# Substitutions in an antibody Fv against a cyclic-phosphate processing receiver domain-containing protein

The target is a cyclic-phosphate processing receiver domain-containing protein.

Target sequence: MIIWLDDLRDPKDYGYPDALWFKTSQKFMDFLDNRSKFYRYVTEWHFDNDLGEGSEMEGYDCLLALEEKLVYGKLPVHDAKLYVHTSNPSAAQKFMLAKESFLKYRITILRNNY

Starting Fv, with VH and VL each numbered sequentially: VH: QVQLQESGPGLVKPSETLSLTCTVSGFTFSYLRYHWVRQAPGKGLEWLGVIIGTRRRYYNTPFTSRLTISVDTSKNQFSLKLSSVTAADTAVYYCARKRGAGIAHWGQGTLVTVSS VL: EIVLTQSPDFQSVTPKEKVTITCRASQSVGTDLHWYQQKPDQSPKLLIKHASTLQSGIPSRFSGSGSGTDFTLTINSLEAEDAATYYCQQTFSELNTFGQGTKLEIK

A model of the two together, with the target as the first chain:
């Protein structure tokens, strides 16, 4: 299962036609809070930072929420990759600072600038 | 519509603890960023700290020993406690919430006076 | 601590003029700089986010520019309602800071 958090980039156009596309932070948080039984099937996470005017949170805030779920929500640990889509250098730097924390939960954060 | 409202005593004695509550209505995601900002009379904005969700806190350096920010999600409230106050802590206190990139939602502010 | 220094501290301006306010950071903040307007006895109001993105509902006469350490807020035809104090804020650090403010008055 591939999670695609991006308000503008259609995952079909990037080779991910079956990705779960979350255009808003609110839809993404509903998945984390209410669909946690599907977490173990996620092999890739794709995050943009700027989620547009329809979102309450930035992508980095959603990353911090996922981290809290890993630490306190006892989500199952398995190998996955998390791709950062932002072209904003300061946003990308913030995401990469979380790399060591996520690696403890077998999630490898990678930059993938489209 | 998201609305924020500060509440608490307007007068606090020196050396005591200033305690304020912010009530949030309209939207309540647990991972939102909730800020406290103050403004002394005739002065600029001073950032005090932030709580992110229920556990993650950052405090402005001068306040790390005196400031506590906490959340009660069942009441949609977050709180400020500032211990050992002096006259220098007299200010209008704002609660505020990030939306997207900036702080888009502000309470109307409450004046707290520190005086004997 | 990242210090933000605004210039000028105060400016008296005629309606319809172009107004420029600057904000300088003591170290790079990328584009994590935001602008606020505060009218007397009111709460701050978000104008510009991420250095240059206009907040929804803000008039197009407001604009922002800059990255790194040097930032500018521009008002391209000052109106009487723009008399206020303006603050920059950085969020590059989780320890946020505000500039000292710039007060605009109308002649």
């Amino acid at each position: 299962m591939i999670i695609w958090l991006d308000d503008l980039r259609d995952p079909k156009d990037y080779g991910y036609p079956d990705a779960l596309w979350f255009k808003t932070s609110q839809k993404f948080m509903d998945f984390l809070d209410n669909r946690s039984k599907f977490y173990r099937y996620v092999t890739e996470w794709h995050f943009d930072n700027d989620l547009g005017e329809g979102s309450e949170m930035e992508g980095y805030d959603c990353l911090l929420a996922l981290e809290e779920k890993l630490v306190y929500g006892k989500l199952p640990v398995h190998d996955a990759k998390l791709y950062v889509h932002t072209s904003n250098p300061s946003a990308a730097q913030k995401f990469m600072l979380a790399k060591e924390s996520f690696l403890k939960y077998r999630i490898t954060i990678l930059r993938n600038n489209y | 519509q998201v609305q924020l409202q500060e509440s608490g005593p307007g007068l606090v004695k020196p050396s005591e603890t200033l305690s304020l509550t912010c009530t949030v209505s309209g939207f309540t995601f647990s991972y939102l960023r909730y800020h406290w900002v103050r403004q002394a009379p005739g002065k600029g904005l001073e950032w005090l700290g932030v709580i992110i969700g229920t556990r993650r806190r950052y405090y402005n350096t001068p306040f790390t020993s005196r400031l506590t920010i906490s959340v009660d999600t069942s009441k949609n409230q977050f709180s400020l406690k500032l211990s050992s106050v002096t006259a220098a802590d007299t200010a209008v206190y704002y609660c505020a919430r990030k939306r997207g990139a900036g702080i888009a939602h502000w309470g109307q502010g409450t004046l707290v006076t520190v005086s004997s | 601590e990242i210090v933000l220094t605004q210039s000028p501290d105060f400016q008296s301006v005629t309606p319809k003029e172009k107004v420029t306010i600057t904000c300088r950071a003591s170290q790079s903040v990328g584009t994590d700089l935001h602008w606020y307007q505060q009218k007397p006895d009111q709460s701050p109001k978000l104008l510009i986010k991420h250095a240059s993105t206009l907040q929804s509902g803000i008039p197009s006469r407001f604009s922002g520019s800059g990255s790194g350490t040097d930032f500018t807020l521009t008002i391209n035809s000052l109106e009487a309602e723009d008399a206020a104090t303006y603050y920059c804020q950085q969020t590059f650090s989780e320890l946020n800071t505000f500039g000292q403010g710039t007060k605009l008055e109308i002649k």

All structures and binding outcomes here are computed predictions, and none is an experimental measurement.

## 1. VH Y31G

VH Y31G leaves predicted binding essentially unchanged, and the starting design remains the running best. The CDR-H1 tyrosine lies against target M29, A65, E68 and K69, whereas glycine only grazes this area. The ring therefore appears to contribute little net benefit, despite its contacts.

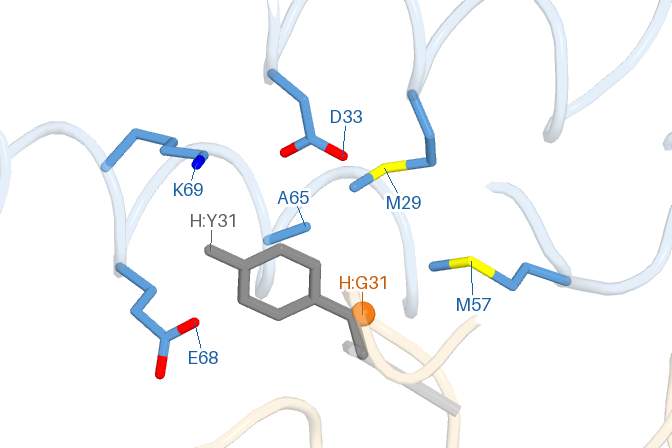
VH Y31G, with the old side chain in gray, the new residue in orange and target residues, including M29, A65, E68 and K69, in blue. Each close-up shows one of several predicted models, with close polar atoms joined by dashes; the description keeps to bonds found in a majority of the models.

## 2. VH Y31I and VH G100H

Combining VH Y31I with VH G100H is predicted to diminish binding sharply, and neither is kept. Originally, VH G100 in CDR-H3 forms a backbone-to-backbone hydrogen bond with target E56. The mutant cannot be placed reliably, so its contacts are unknown. Histidine may obstruct this close backbone approach, although the isoleucine could also be responsible.

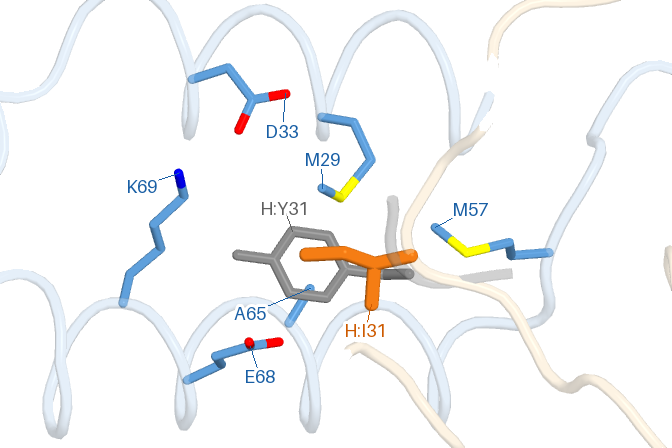
VH Y31I with target M29, M57, A65 and E68.

## 3. VH R97Y and VH G100Y

The mutant carrying VH R97Y and VH G100Y underperforms severely in silico and is discarded. Both original residues hold target E56, the arginine through a salt bridge and the glycine through its backbone. No dependable bound arrangement emerges. Lost charge and added bulk beside this acidic loop are both plausible causes.

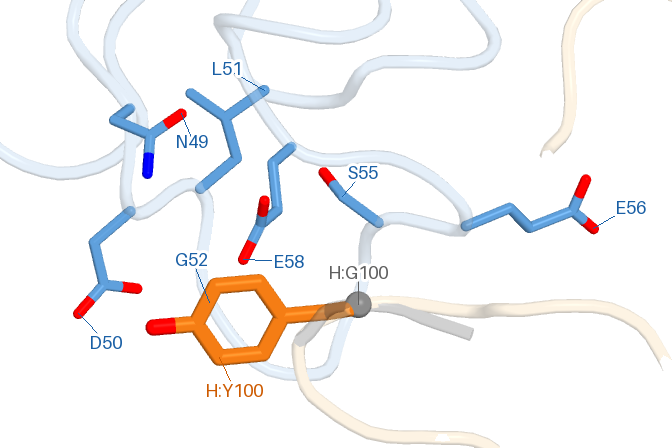
VH G100Y with target D50, S55, E56 and E58.

## 4. VH R33I and VL H50F

With VH R33I and VL H50F, the modelled interface deteriorates, so the starting design stays. VH I33 rests against target M57 and D61 where arginine formed a salt bridge to D61. VL F50 touches target E58 without the histidine's hydrogen bond. Covering carboxylates with nonpolar groups is probably unfavorable, but the two effects cannot be separated.

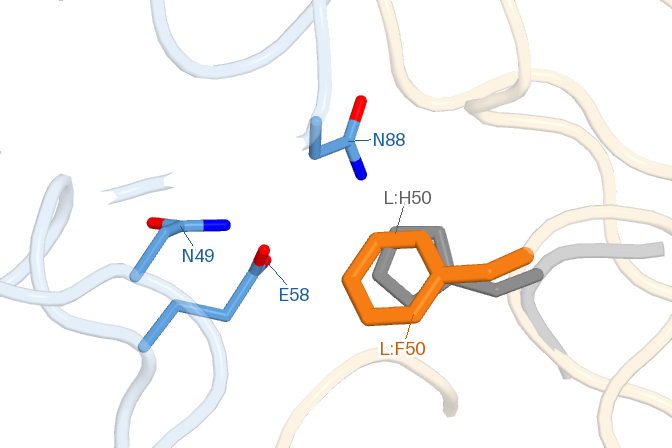
VL H50F with target N49, E58 and N88.

## 5. VH R55F

VH R55F performs on a par with the running best in silico and is not retained. In CDR-H2, phenylalanine preserves the contact with target Y72 and replaces the salt bridge to target E68 with packing. Neighboring VH T54 gains a hydrogen bond to that glutamate, which may offset the lost charge pair.

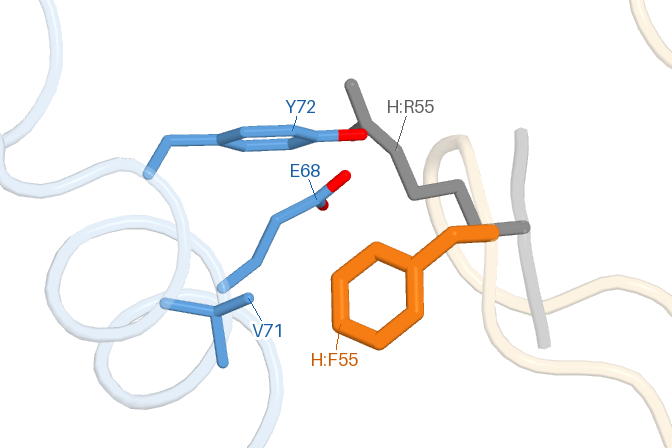
VH R55F with target E68, V71 and Y72.

## 6. VH Y31F and VL G30Y

Together, VH Y31F and VL G30Y are predicted to boost binding, and this mutant becomes the running best. VH F31 keeps target A65 and E68 while exchanging M29 and K69 for L64. In CDR-L1, VL Y30 covers target P89 and S90, where glycine scarcely reached S90.

Elsewhere, VH T54 gains hydrogen bonds to target E68 and the VL F92 backbone gains one to target K94, while VL T31 loses its bond to target N88. Aromatic rings often pack well against proline, but either substitution could account for the gain.

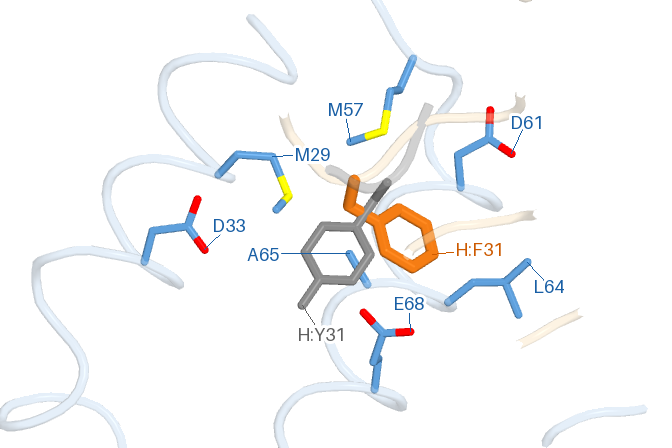
VH Y31F with target M29, L64, A65 and E68.

## 7. VH R99Q and VL E94V

The modelled interface deteriorates greatly with VH R99Q and VL E94V, and both are dropped. VH Q99 still lies against target E56 but lacks the arginine's salt bridge to it and its hydrogen bond to the target E53 backbone. The salt bridge from VH R97 to target E56 also disappears. VL E94 only brushes target Y60, and valine makes no stable contact, so lost charge in CDR-H3 is the likelier, though unproven, cause.

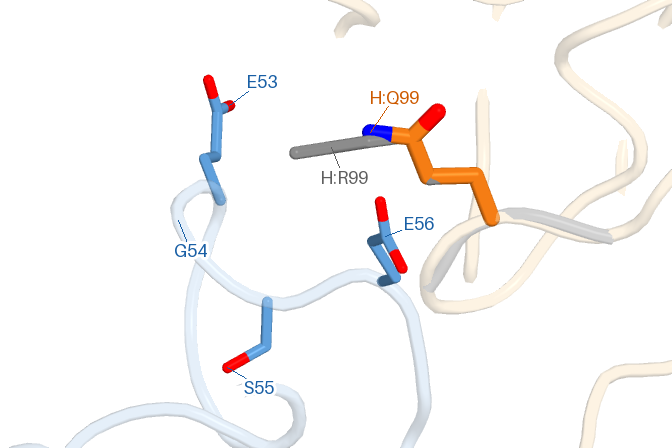
VH R99Q with target E53, G54, S55 and E56.

## 8. VH R55I

VH R55I outperforms the running best in silico and is carried forward. In this background, the arginine contacts only target Y72 and has no salt bridge to lose. Isoleucine fits against target E68, V71 and Y72, and its backbone hydrogen-bonds to E68. VH T54 adds a hydrogen bond to target Y72, and VH F31 reaches target M57. A branched aliphatic group seems to suit this helical surface, whereas phenylalanine brought no gain in the starting background.

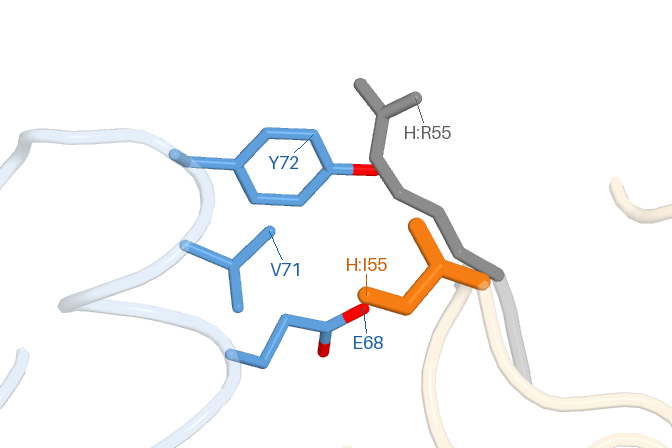
VH R55I with target E68, V71 and Y72.

## 9. VH L32G and VH R99K

With VH L32G and VH R99K, the modelled interface improves, and both join the running best. Glycine gives up most of the leucine's contact with target M57. Lysine stays against target E56 but loses the salt bridge and the hydrogen bond to the target E53 backbone. Meanwhile, VH I52 replaces VH R56 against target L64. These changes, mostly losses, do not explain the improvement.

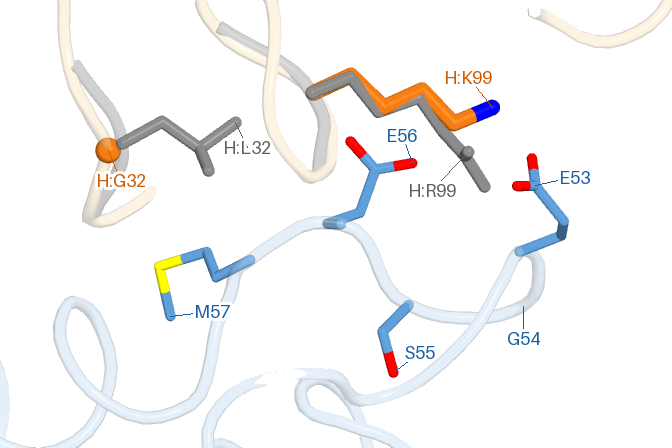
VH R99K and VH L32G with target E53, S55, E56 and M57.

## 10. VH A101H

VH A101H has no appreciable effect on predicted binding and is not adopted. Alanine makes only glancing contact with target E58, while histidine packs there and hydrogen-bonds to target D50 and E58. However, VL H50 switches its hydrogen bond from target E58 to N88. Competition for the glutamate, or the cost of desolvating polar groups, may cancel the benefit.

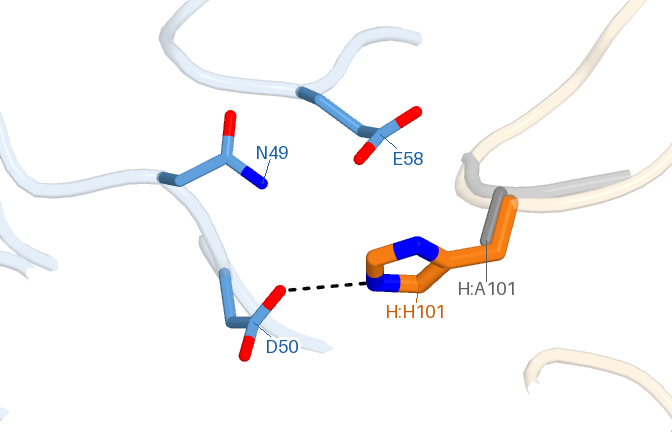
VH A101H with target N49, D50 and E58.

## 11. VH I55L and VL K49F

The mutant with VH I55L and VL K49F roughly matches the running best in silico and does not replace it. Leucine covers target E68, V71 and Y72 as isoleucine does, and makes a backbone hydrogen bond to E68. Framework residue VL K49 forms a salt bridge with target E53, whereas phenylalanine finds no lasting contact. That bridge appears dispensable, unless the leucine compensates for its loss.

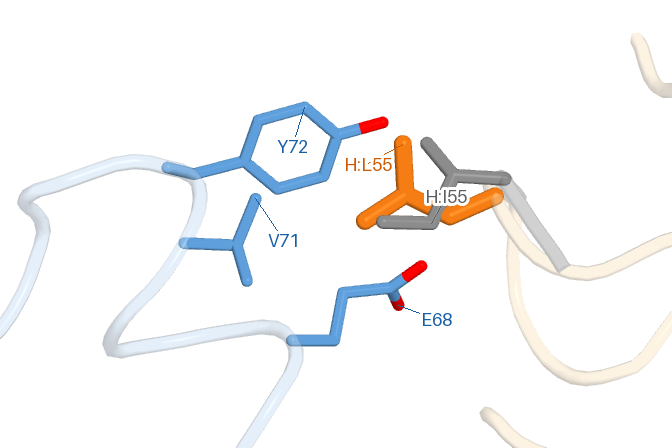
VH I55L with target E68, V71 and Y72.

## 12. VL H50R

Predicted binding holds steady with VL H50R, so the histidine stays. The CDR-L2 hydrogen bond to target E58 becomes a salt bridge, and VH R56 regains contact with target L64. Because VH K98 already pairs with target E58, a further positive charge may add little.

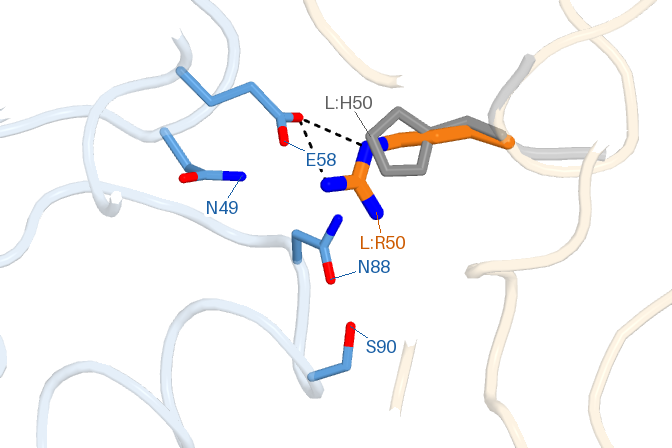
VL H50R with target N49, E58, N88 and S90.

## 13. VH F31Y and VH I55A

Pairing VH F31Y with VH I55A is predicted to diminish binding, and the mutant is set aside. Tyrosine retains the phenylalanine's contacts, adds target M29 and hydrogen-bonds to the backbone of target L64 and A65. Alanine keeps target Y72 but loses E68 and V71, and VH T54 loses its hydrogen bond to target Y72. The reduced CDR-H2 contact probably outweighs any gain from tyrosine, although tyrosine may carry its own cost.

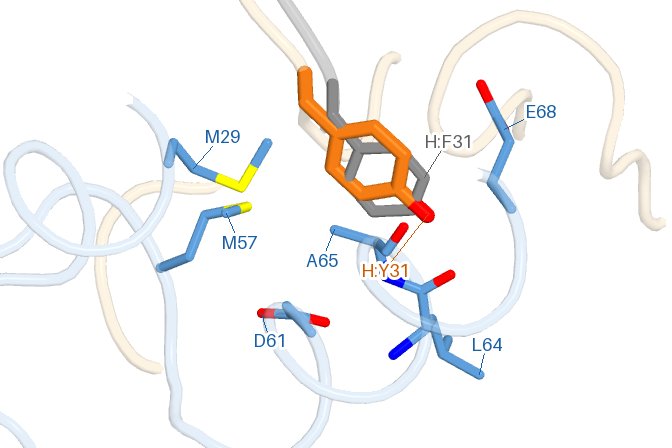
VH F31Y with target M29, M57, L64, A65 and E68.

## 14. VH K99L

VH K99L underperforms in silico, and lysine is retained. Both side chains lie against target E56, so the contacts do not distinguish them. A positive charge may help near this acidic loop even without a direct salt bridge, which is also consistent with the glutamine-containing mutant.

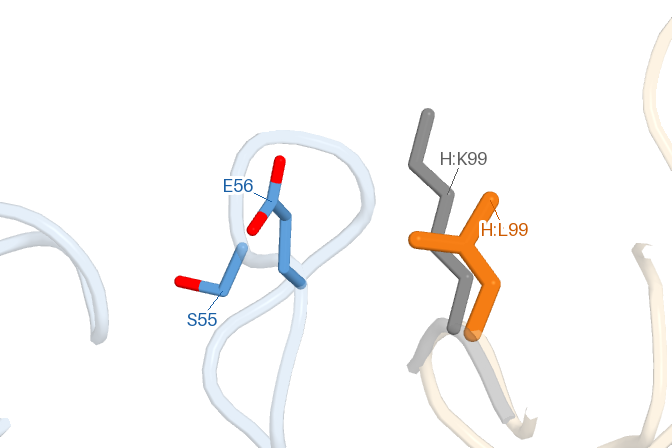
VH K99L with target S55 and E56.

## 15. VL T53V

VL T53V is neutral for the modelled interface, and the running best stands. Threonine only skims target E53, and the similarly sized valine makes no persistent contact. This CDR-L2 position seems too peripheral for its hydroxyl to matter.

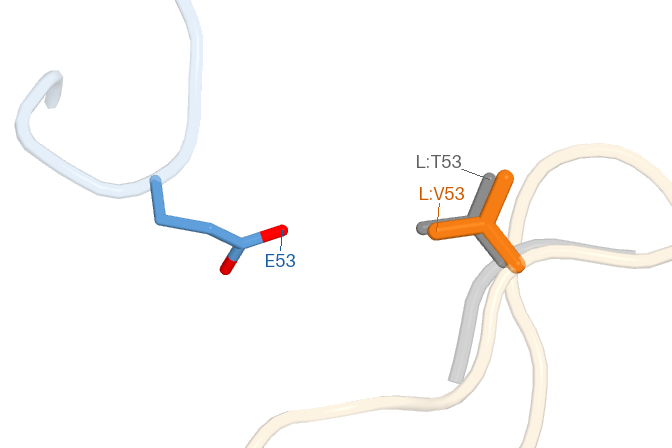
VL T53V with target E53.

## Final design and predicted preferences

The best design overall is mutant 9, which carries VH Y31F, L32G, R55I and R99K together with VL G30Y. It far outperforms the starting design in silico, and its interface is predicted with confidence.

Final sequence: VH: QVQLQESGPGLVKPSETLSLTCTVSGFTFSFGRYHWVRQAPGKGLEWLGVIIGTIRRYYNTPFTSRLTISVDTSKNQFSLKLSSVTAADTAVYYCARKKGAGIAHWGQGTLVTVSS VL: EIVLTQSPDFQSVTPKEKVTITCRASQSVYTDLHWYQQKPDQSPKLLIKHASTLQSGIPSRFSGSGSGTDFTLTINSLEAEDAATYYCQQTFSELNTFGQGTKLEIK

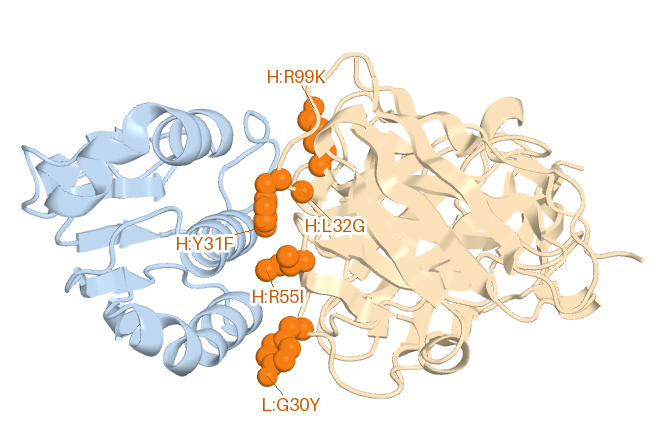
The final complex, with the target in pale blue, the binder in pale orange and side chains that differ from the start as orange spheres.

The predictions favor positive charge facing the target's acidic residues. VH R33 pairs with target D61, VH R56 with target E67, VH R97 with target E56, and VH K98 with target E58 and D61, although none of these is tested alone. A basic side chain is preferred at VH 99, and either histidine or arginine at VL 50 can serve target E58.

On the target's helices, the predictions favor well-fitted packing. The clearest case is isoleucine at VH 55 against target E68, V71 and Y72, where leucine is a likely alternative and VH T54 supplies adjacent hydrogen bonds. VH F31 against target L64 and A65 and VL Y30 against target P89 and S90 are supported only as a pair. Nearby, VL D32 and the backbones of VL T91 and F92 hold target K94.

The predictions disfavor removing the charge at VH 99. From combined substitutions alone, they also caution against bulky replacements for VH G100, loss of VH R97, nonpolar residues at VH 33 and VL 50, and shortening VH 55 to alanine.